Nanobody replacements against a Helicobacter DUF7768 domain-containing protein

Target sequence: MEEPKLICYVASPVKNILELENYTPKAWQRVMDMAESGCREVKERGYIPLSPVLLFAKVYCEEKQREEALKDGLALLAKCHCFYEVKSAYKSEGVAKEREVAIDLGLALLN

Starting nanobody, numbered sequentially along the chain: QVQLQESGGGLVQAGGSLRLSCAASGNSSALIAVGWYRQAPGKEREFVAAIIGFLGTKYADSVKGRFTISRDNAKNTVYLQMNSLKPEDTAVYYCASFIVPYWGQGTQVTVSS

Modelled complex:
Amino acid sequence: MEEPKLICYVASPVKNILELENYTPKAWQRVMDMAESGCREVKERGYIPLSPVLLFAKVYCEEKQREEALKDGLALLAKCHCFYEVKSAYKSEGVAKEREVAIDLGLALLN
Amino acid sequence: QVQLQESGGGLVQAGGSLRLSCAASGNSSALIAVGWYRQAPGKEREFVAAIIGFLGTKYADSVKGRFTISRDNAKNTVYLQMNSLKPEDTAVYYCASFIVPYWGQGTQVTVSS
Repeated sequence: MEEPKLICYVASPVKNILELENYTPKAWQRVMDMAESGCREVKERGYIPLSPVLLFAKVYCEEKQREEALKDGLALLAKCHCFYEVKSAYKSEGVAKEREVAIDLGLALLN
Repeated sequence: QVQLQESGGGLVQAGGSLRLSCAASGNSSALIAVGWYRQAPGKEREFVAAIIGFLGTKYADSVKGRFTISRDNAKNTVYLQMNSLKPEDTAVYYCASFIVPYWGQGTQVTVSS
């Protein structure tokens, strides 16, 4: 019987991409493409990818759900074994905070 | 297939108000994330406001405090409430979905002094 694969939290930028590209639909597509690319990289390394960007984008649809989304994202991070930060030129405070939490929780950093 | 339809444009005097609508046809998540943009003659299209799921709303500095974006899920429509209108707000206004890359046809807003 094969051992279950480890779960890797895939962190990728959102707000800074949107801000730098003036909140265009193309900027949003870049946000989604980066999250997908990160998930493919993690999958190719033999992990189960978990992207909060891909998971939450169409489920947490209202501003009043923002605190809930942040809490649920951290709860998911705490259930992961590994952390992967999508490589980008965009600096992201959200990703940096997620990385700090991952370190505090003792997750394996894949990069 | 999703189509976006803007409406609510028109002629208004400075200081007045207009409410623009962006309606999506069909059963679609297209309006979870929507932006409003505007283009005046001889100028580039510029960002006005967006509603982006749980990330909430974002406004260009030139419209903060005067414009409000909102979403009505039951009507599958996003609104742009424009108050305290100025002649500088004169433009064709477009909505666009982030979820499916469709643009509307645009609606003309003209603010007279």

All structures and binding effects here are computed, and it would take experiments to confirm them.

Round 1. Problem: The starting binder is the first template. Would you expect asparagine in place of Gly53, isoleucine in place of Phe54, histidine in place of Leu55 and methionine in place of Phe98 to loosen its hold? Solution: Yes, the predicted hold loosens greatly. The template rests Phe54 against target Tyr60, Arg66 and Ala69, and Phe98 against target Tyr23, Thr24, Pro25 and Trp28. The variant cannot be placed reliably, so its contacts are unknown.

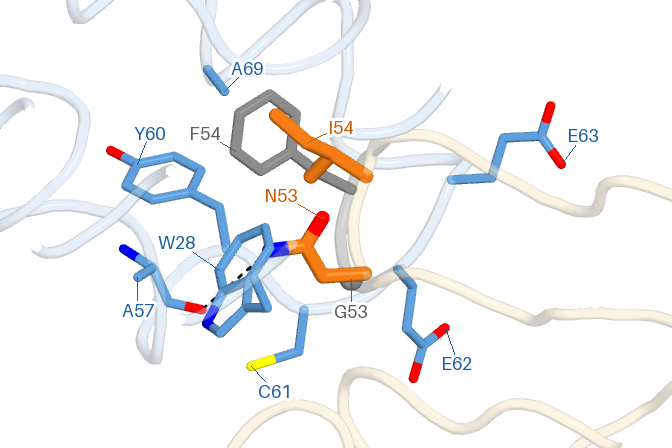
Isoleucine in place of Phe54 and asparagine in place of Gly53 near target Tyr60 and Cys61, with old side chains gray, new ones orange and target residues blue. Dashes in these pictures mark polar contacts in a single prediction; the description keeps to bonds found in a majority of the models.

Round 2. Problem: Is a variant with tyrosine in place of Phe54, serine in place of Leu55, glutamine in place of Thr57 and proline in place of Ser97 going to bind worse? Solution: Yes, far worse in the prediction. Binder Ser97 only grazes target Pro25 in the template, but proline could distort the base of CDR3. No dependable complex emerges to test that idea.

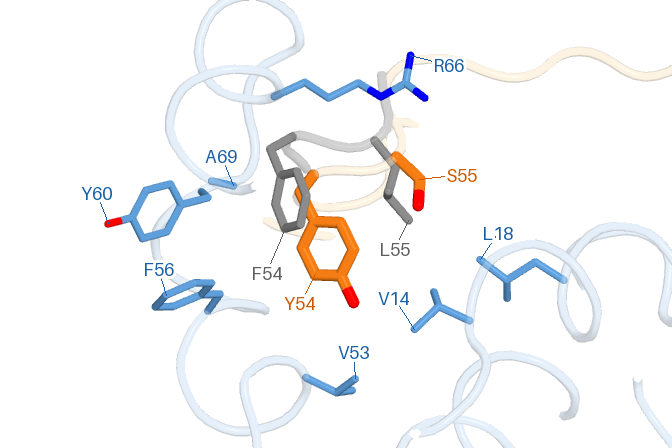
Tyrosine in place of Phe54 and serine in place of Leu55, near target Val14 and Tyr60.

Round 3. Problem: Were the binder to carry lysine in place of Gly53, tryptophan in place of Phe54, isoleucine in place of Leu55 and arginine in place of Gly56, how would it fare? Solution: It is expected to fare far worse. Both binder glycines lie beside target Glu63. Positive charges might seem suitable there, yet the binding arrangement becomes uncertain, perhaps because CDR2 cannot accommodate the bulk.

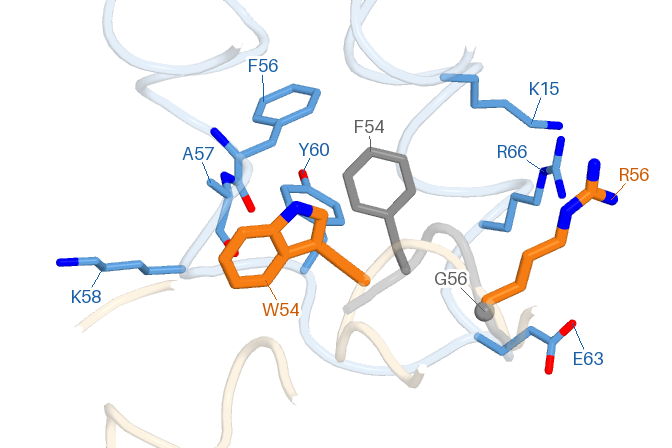
Tryptophan in place of Phe54 and arginine in place of Gly56, overlaid on the template's pose near target Tyr60 and Glu63.

Round 4. Problem: With threonine in place of Ile32, lysine in place of Ile52, isoleucine in place of Leu55 and glycine in place of Ser97, is the binder tighter or looser? Solution: Much looser, as modelled, with no trustworthy placement. Binder Ile52 sits among target Leu18, Tyr23 and Trp28, where burying a charged lysine would plausibly be costly, though the other replacements may contribute.

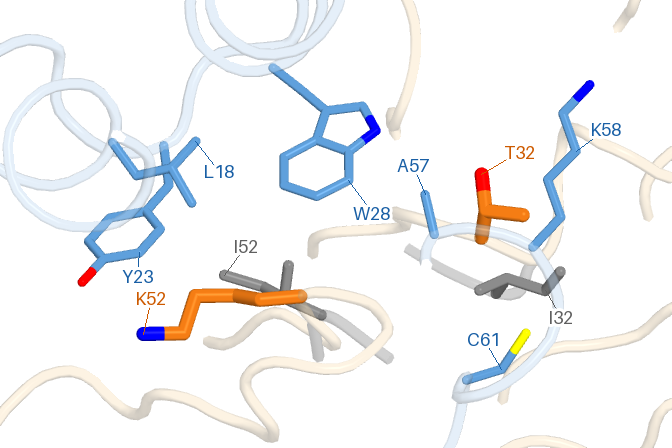
Lysine in place of Ile52 and threonine in place of Ile32, near target Trp28 and Cys61.

Round 5. Problem: Before you order valine in place of Ile32 and serine in place of binder Lys58, do they hurt binding? Solution: Yes, predicted binding suffers. The shorter valine keeps target Cys61 but loses target Lys58, and binder Phe54 shifts from target Arg66 to Phe56. The serine adds a hydrogen bond to target Tyr23, but this and other new contacts apparently do not compensate.

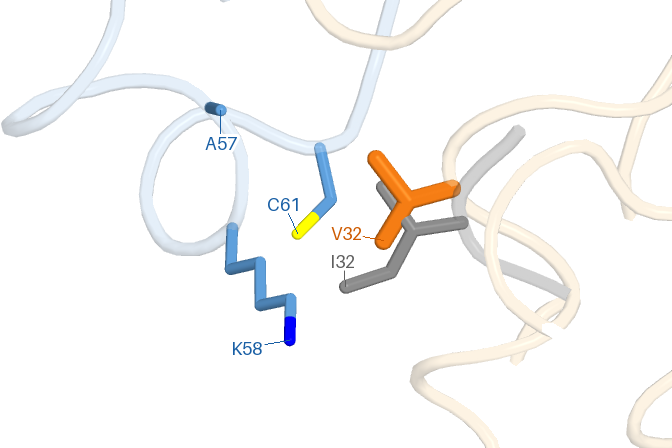
Valine in place of Ile32, near target Lys58 and Cys61.

Round 6. Problem: Is tyrosine in place of Phe54 something you would regret ordering? Solution: No, it improves predicted binding and becomes the template. Either residue lies against target Tyr60, Arg66 and Ala69 and forms a backbone hydrogen bond with that Tyr60. The added hydroxyl may suit partly polar surroundings, but these unchanged contacts do not explain the gain.

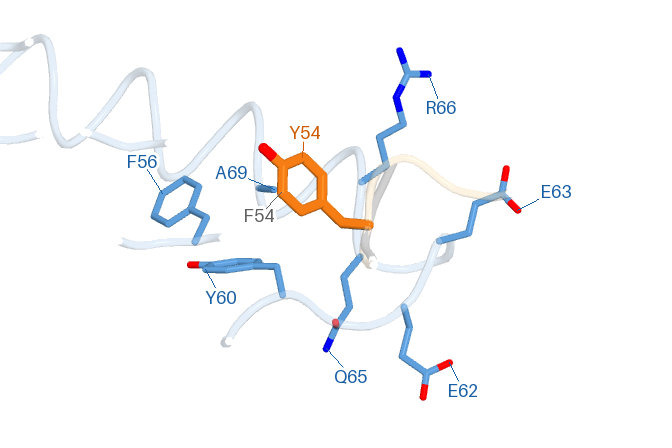
Tyrosine in place of Phe54, near target Tyr60, Arg66 and Ala69.

Round 7. Problem: Would you expect phenylalanine in place of Ile32, leucine in place of Ile52, tryptophan in place of Tyr54 and valine in place of Ile99 to loosen the hold? Solution: Yes, the computed hold loosens. Tryptophan reaches additional target residues, Phe56 and Leu70. However, valine largely withdraws from target Lys58, and binder Arg71 loses its salt bridge to target Glu62. Those losses may outweigh the extra packing.

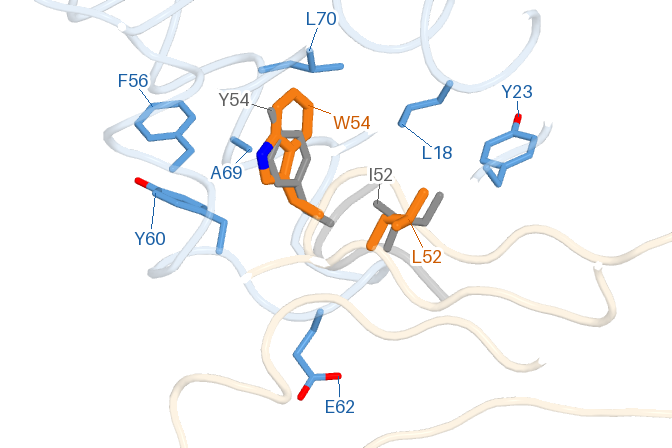
Tryptophan in place of Tyr54 and leucine in place of Ile52, near target Tyr23, Tyr60 and Leu70.

Round 8. Problem: Is a variant with only asparagine in place of Gly53 going to bind worse? Solution: Yes, it is predicted to bind far worse, without a credible bound position. The glycine skims the target from Tyr60 to Glu63, probably leaving no room for a side chain. This replacement alone could account for round 1.

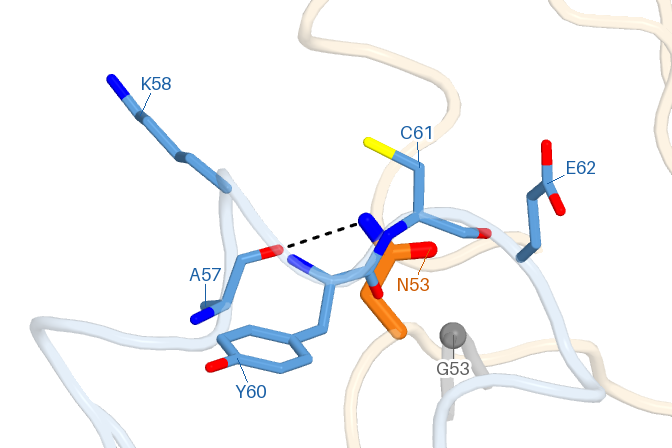
Asparagine in place of Gly53, near target Tyr60, Cys61 and Glu62.

Round 9. Problem: Were the binder to carry isoleucine in place of Ala33 and leucine in place of Ile52, how would it fare? Solution: Better, by prediction, and both join the template. Alanine has no lasting contact, whereas isoleucine reaches target Trp28. Binder position 52 trades that Trp28 for target Leu18 while keeping Tyr23. The pair seems to cover this hydrophobic patch more fully, though neither can be credited alone.

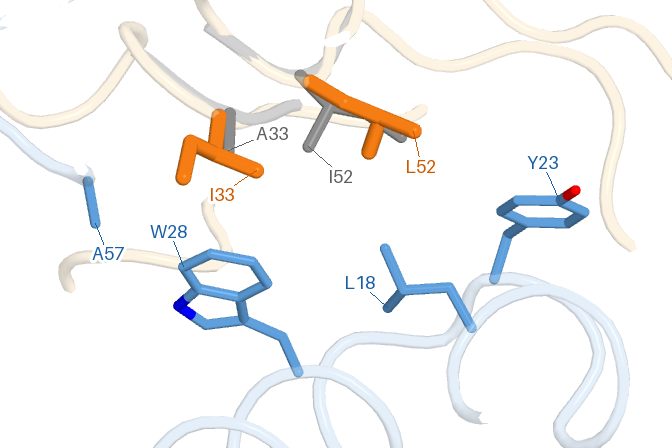
Leucine in place of Ile52 and isoleucine in place of Ala33, near target Leu18, Tyr23 and Trp28.

Round 10. Problem: With methionine in place of Leu55 and threonine in place of Pro101, is the binder tighter or looser? Solution: Neither; predicted affinity roughly matches the template, which is kept. Leucine only brushes target Val14 and Arg66. Methionine settles against target Val14, Lys15 and Trp28 and hydrogen bonds through its backbone to Arg66, while threonine stays peripheral. The added contacts bring no evident benefit.

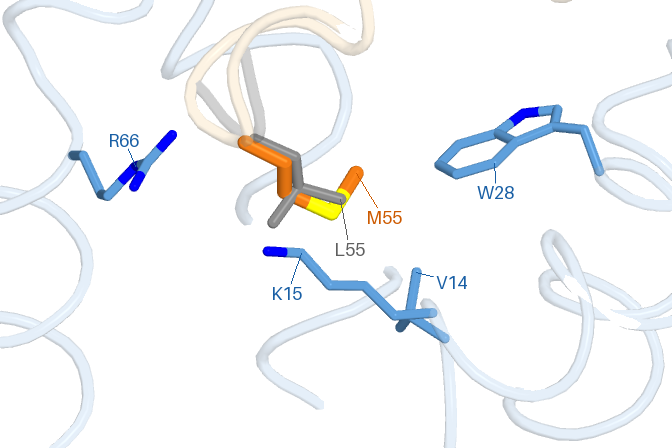
Methionine in place of Leu55, near target Val14, Lys15 and Trp28.

Round 11. Problem: Before they go on the order sheet, do tryptophan in place of Leu55 and valine in place of Ser97 hurt binding? Solution: Yes, modelled binding suffers. Tryptophan gains packing against target Val14 and Trp28, and valine, like serine, only grazes target Pro25. The contacts leave the decline unexplained.

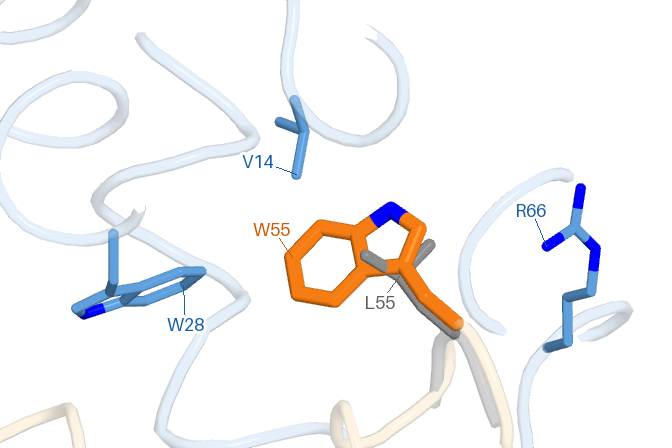
Tryptophan in place of Leu55, near target Val14 and Trp28.

Round 12. Problem: Would you regret ordering glycine in place of Pro101? Solution: Not really; predicted binding is about the same, and the template stays. Proline makes no stable contact and glycine just brushes target Pro25, suggesting that this CDR3 position contributes little directly.

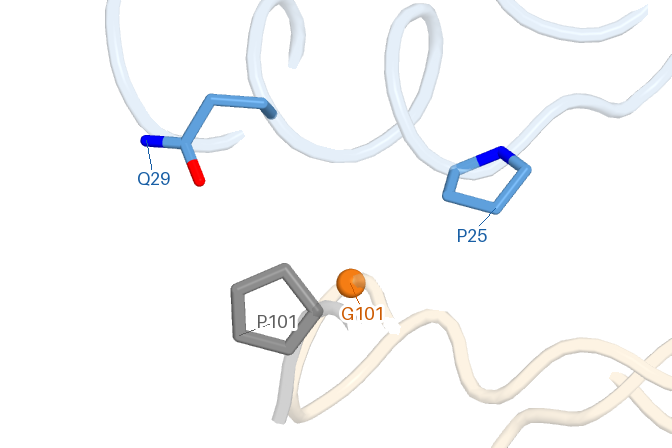
Glycine in place of Pro101, near target Pro25 and Gln29.

Round 13. Problem: Would you expect proline in place of Ser28 to loosen the binder's hold? Solution: No, the computed hold is essentially unchanged, and the template is retained. Neither residue keeps contact with the target from this CDR1 position, and the loop apparently tolerates the stiffer backbone.

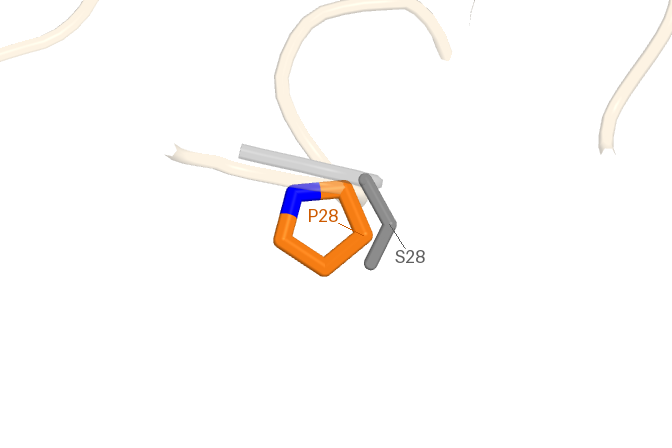
Proline in place of Ser28, with no target residue close enough to draw.

Round 14. Problem: Is a variant with tyrosine in place of Leu55 and serine in place of Thr57 going to bind worse? Solution: No, about equally in the prediction, so the template stands. Tyrosine leans on target Val14 and Lys15, while serine preserves a faint contact with target Glu63. Again, fuller contact from binder position 55 comes without a net gain.

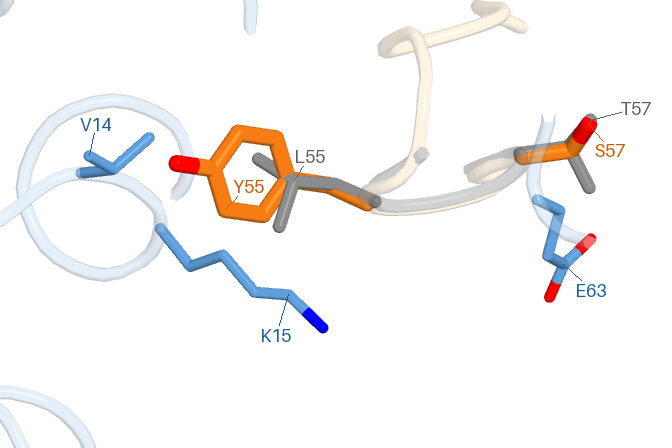
Tyrosine in place of Leu55 and serine in place of Thr57, near target Val14, Lys15 and Glu63.

Round 15. Problem: How would the binder fare with threonine in place of Ile33, valine in place of Leu52, leucine in place of Tyr54 and aspartate in place of Pro101? Solution: It is expected to fare far worse. Valine no longer reaches target Leu18, and binder position 54 loses both its ring and its backbone hydrogen bond to target Tyr60. Threonine still meets target Trp28 but offers less nonpolar surface. Any of these could contribute.

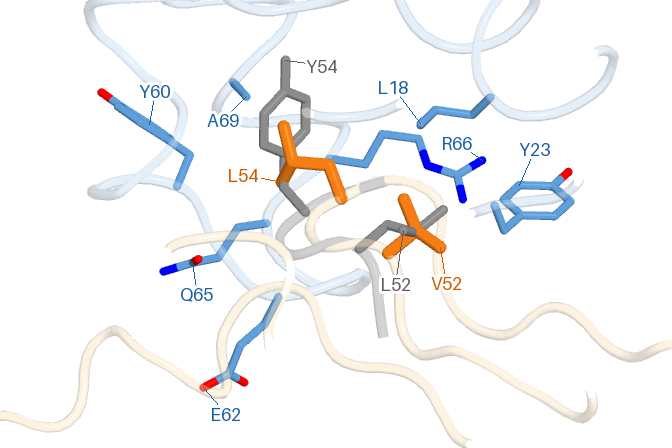
Leucine in place of Tyr54 and valine in place of Leu52, near target Leu18 and Tyr60.

Round 16. Problem: With proline in place of Ser28, leucine in place of Phe98, threonine in place of Val100 and glycine in place of Pro101, is the binder tighter or looser? Solution: Tighter, as modelled, and all four enter the template. Leucine retains the contacts with target Thr24, Pro25 and Trp28, binder Phe47 gains target Asn22, and binder position 100 remains without steady contact. The proline and glycine are each neutral alone, which points to the other two replacements or a combined effect.

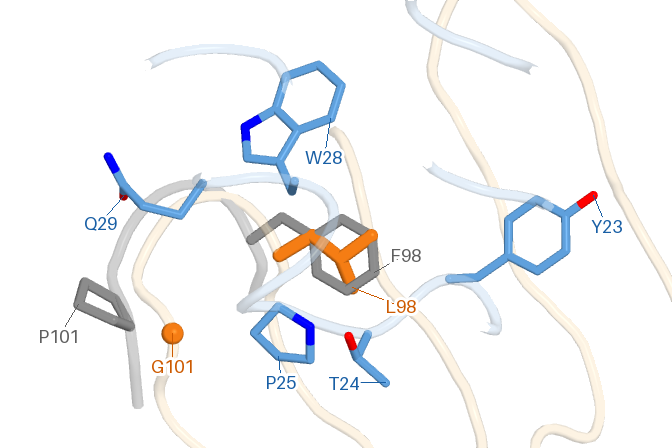
Leucine in place of Phe98 and glycine in place of Pro101, near target Pro25 and Trp28.

Round 17. Problem: Before you order them, do phenylalanine in place of Tyr54, glycine in place of Leu55, isoleucine in place of Thr57 and glycine in place of binder Lys58 hurt binding? Solution: Yes, predicted binding suffers badly. The ring keeps its backbone hydrogen bond but moves to target Val14, Val53, Phe56 and Ala57. The glycines give up packing against target Lys15 and Tyr23 and may leave CDR2 too flexible. Binder framework residues Tyr37 and Trp103 also lose packing.

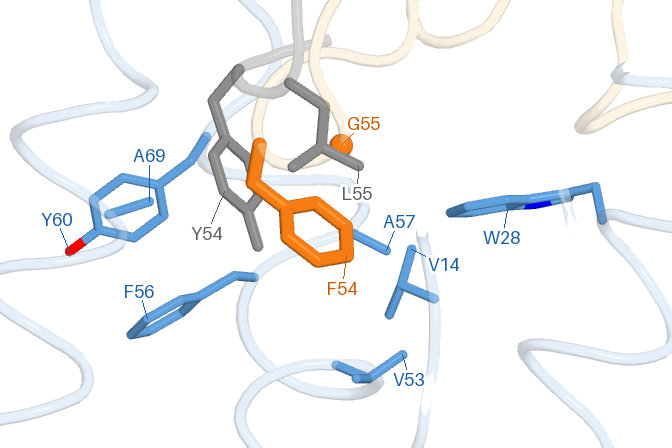
Phenylalanine in place of Tyr54 and glycine in place of Leu55, near target Val14 and Phe56.

Round 18. Problem: Would you regret ordering tryptophan in place of both Tyr54 and Leu98, glutamine in place of Ile99 and aspartate in place of Gly101? Solution: Probably; computed binding gets much worse. Both tryptophans touch more of the target, but binder Phe47 loses target Asn22 and binder Leu52 loses target Leu18. The large rings may displace their neighbors, although the polar replacements could also matter.

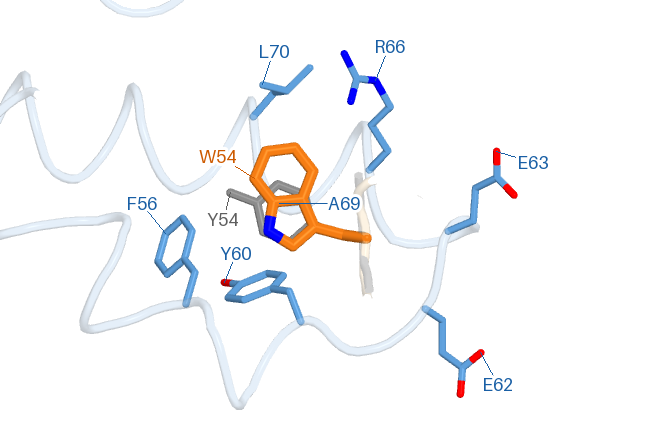
Tryptophan in place of Tyr54, near target Tyr60, Arg66 and Leu70.

Round 19. Problem: Would you expect arginine in place of both Gly53 and Leu55 to loosen the hold? Solution: Yes, the predicted hold loosens sharply, and no reliable complex is found. In the template, Gly53 shares a backbone hydrogen bond with target Glu63, and Leu55 rests against target Lys15. Crowding at the first site and charge repulsion at the second are plausible causes.

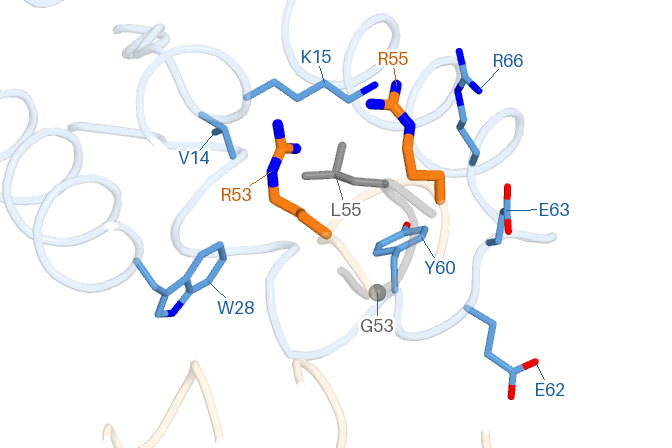
Arginine in place of Gly53 and Leu55, overlaid on the template's pose near target Lys15 and Glu63.

The best design is the round 16 template, which combines the replacements from rounds 6, 9 and 16. It is predicted to bind far better than the starting nanobody, and its interface is modelled with confidence.

Final sequence: QVQLQESGGGLVQAGGSLRLSCAASGNPSALIIVGWYRQAPGKEREFVAAILGYLGTKYADSVKGRFTISRDNAKNTVYLQMNSLKPEDTAVYYCASLITGYWGQGTQVTVSS

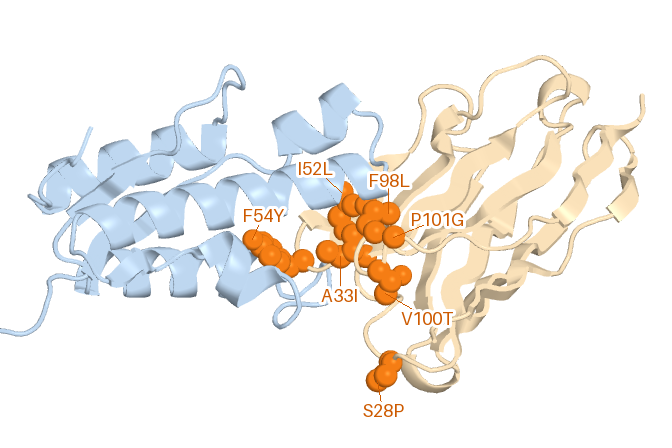
The final complex, with the target pale blue, the binder pale orange and side chains that differ from the start as orange spheres.

The predictions favor a binder that engages two areas of this target. Along the target stretch from Tyr60 to Glu63, they favor glycine at binder position 53 and tyrosine at 54, both making backbone hydrogen bonds. Binder Arg71 and Asn73 add hydrogen bonds there, while binder Ile32 and Ile99 meet nearby target Lys58.

On the target patch around Leu18, Tyr23, Pro25 and Trp28, the favored design uses medium-sized hydrophobic side chains: binder Ile33, Leu52 and Leu98, each tested only in combination. The binder's framework aromatics Tyr37, Phe47 and Trp103 support them.

Above all, the predictions argue against adding a side chain at binder position 53. Evidence from combined replacements also discourages tryptophan or a nonaromatic residue at 54, lysine at 52, and shorter side chains at 32 and 58. Extra contacts alone, as at position 55, are no reason to expect tighter binding.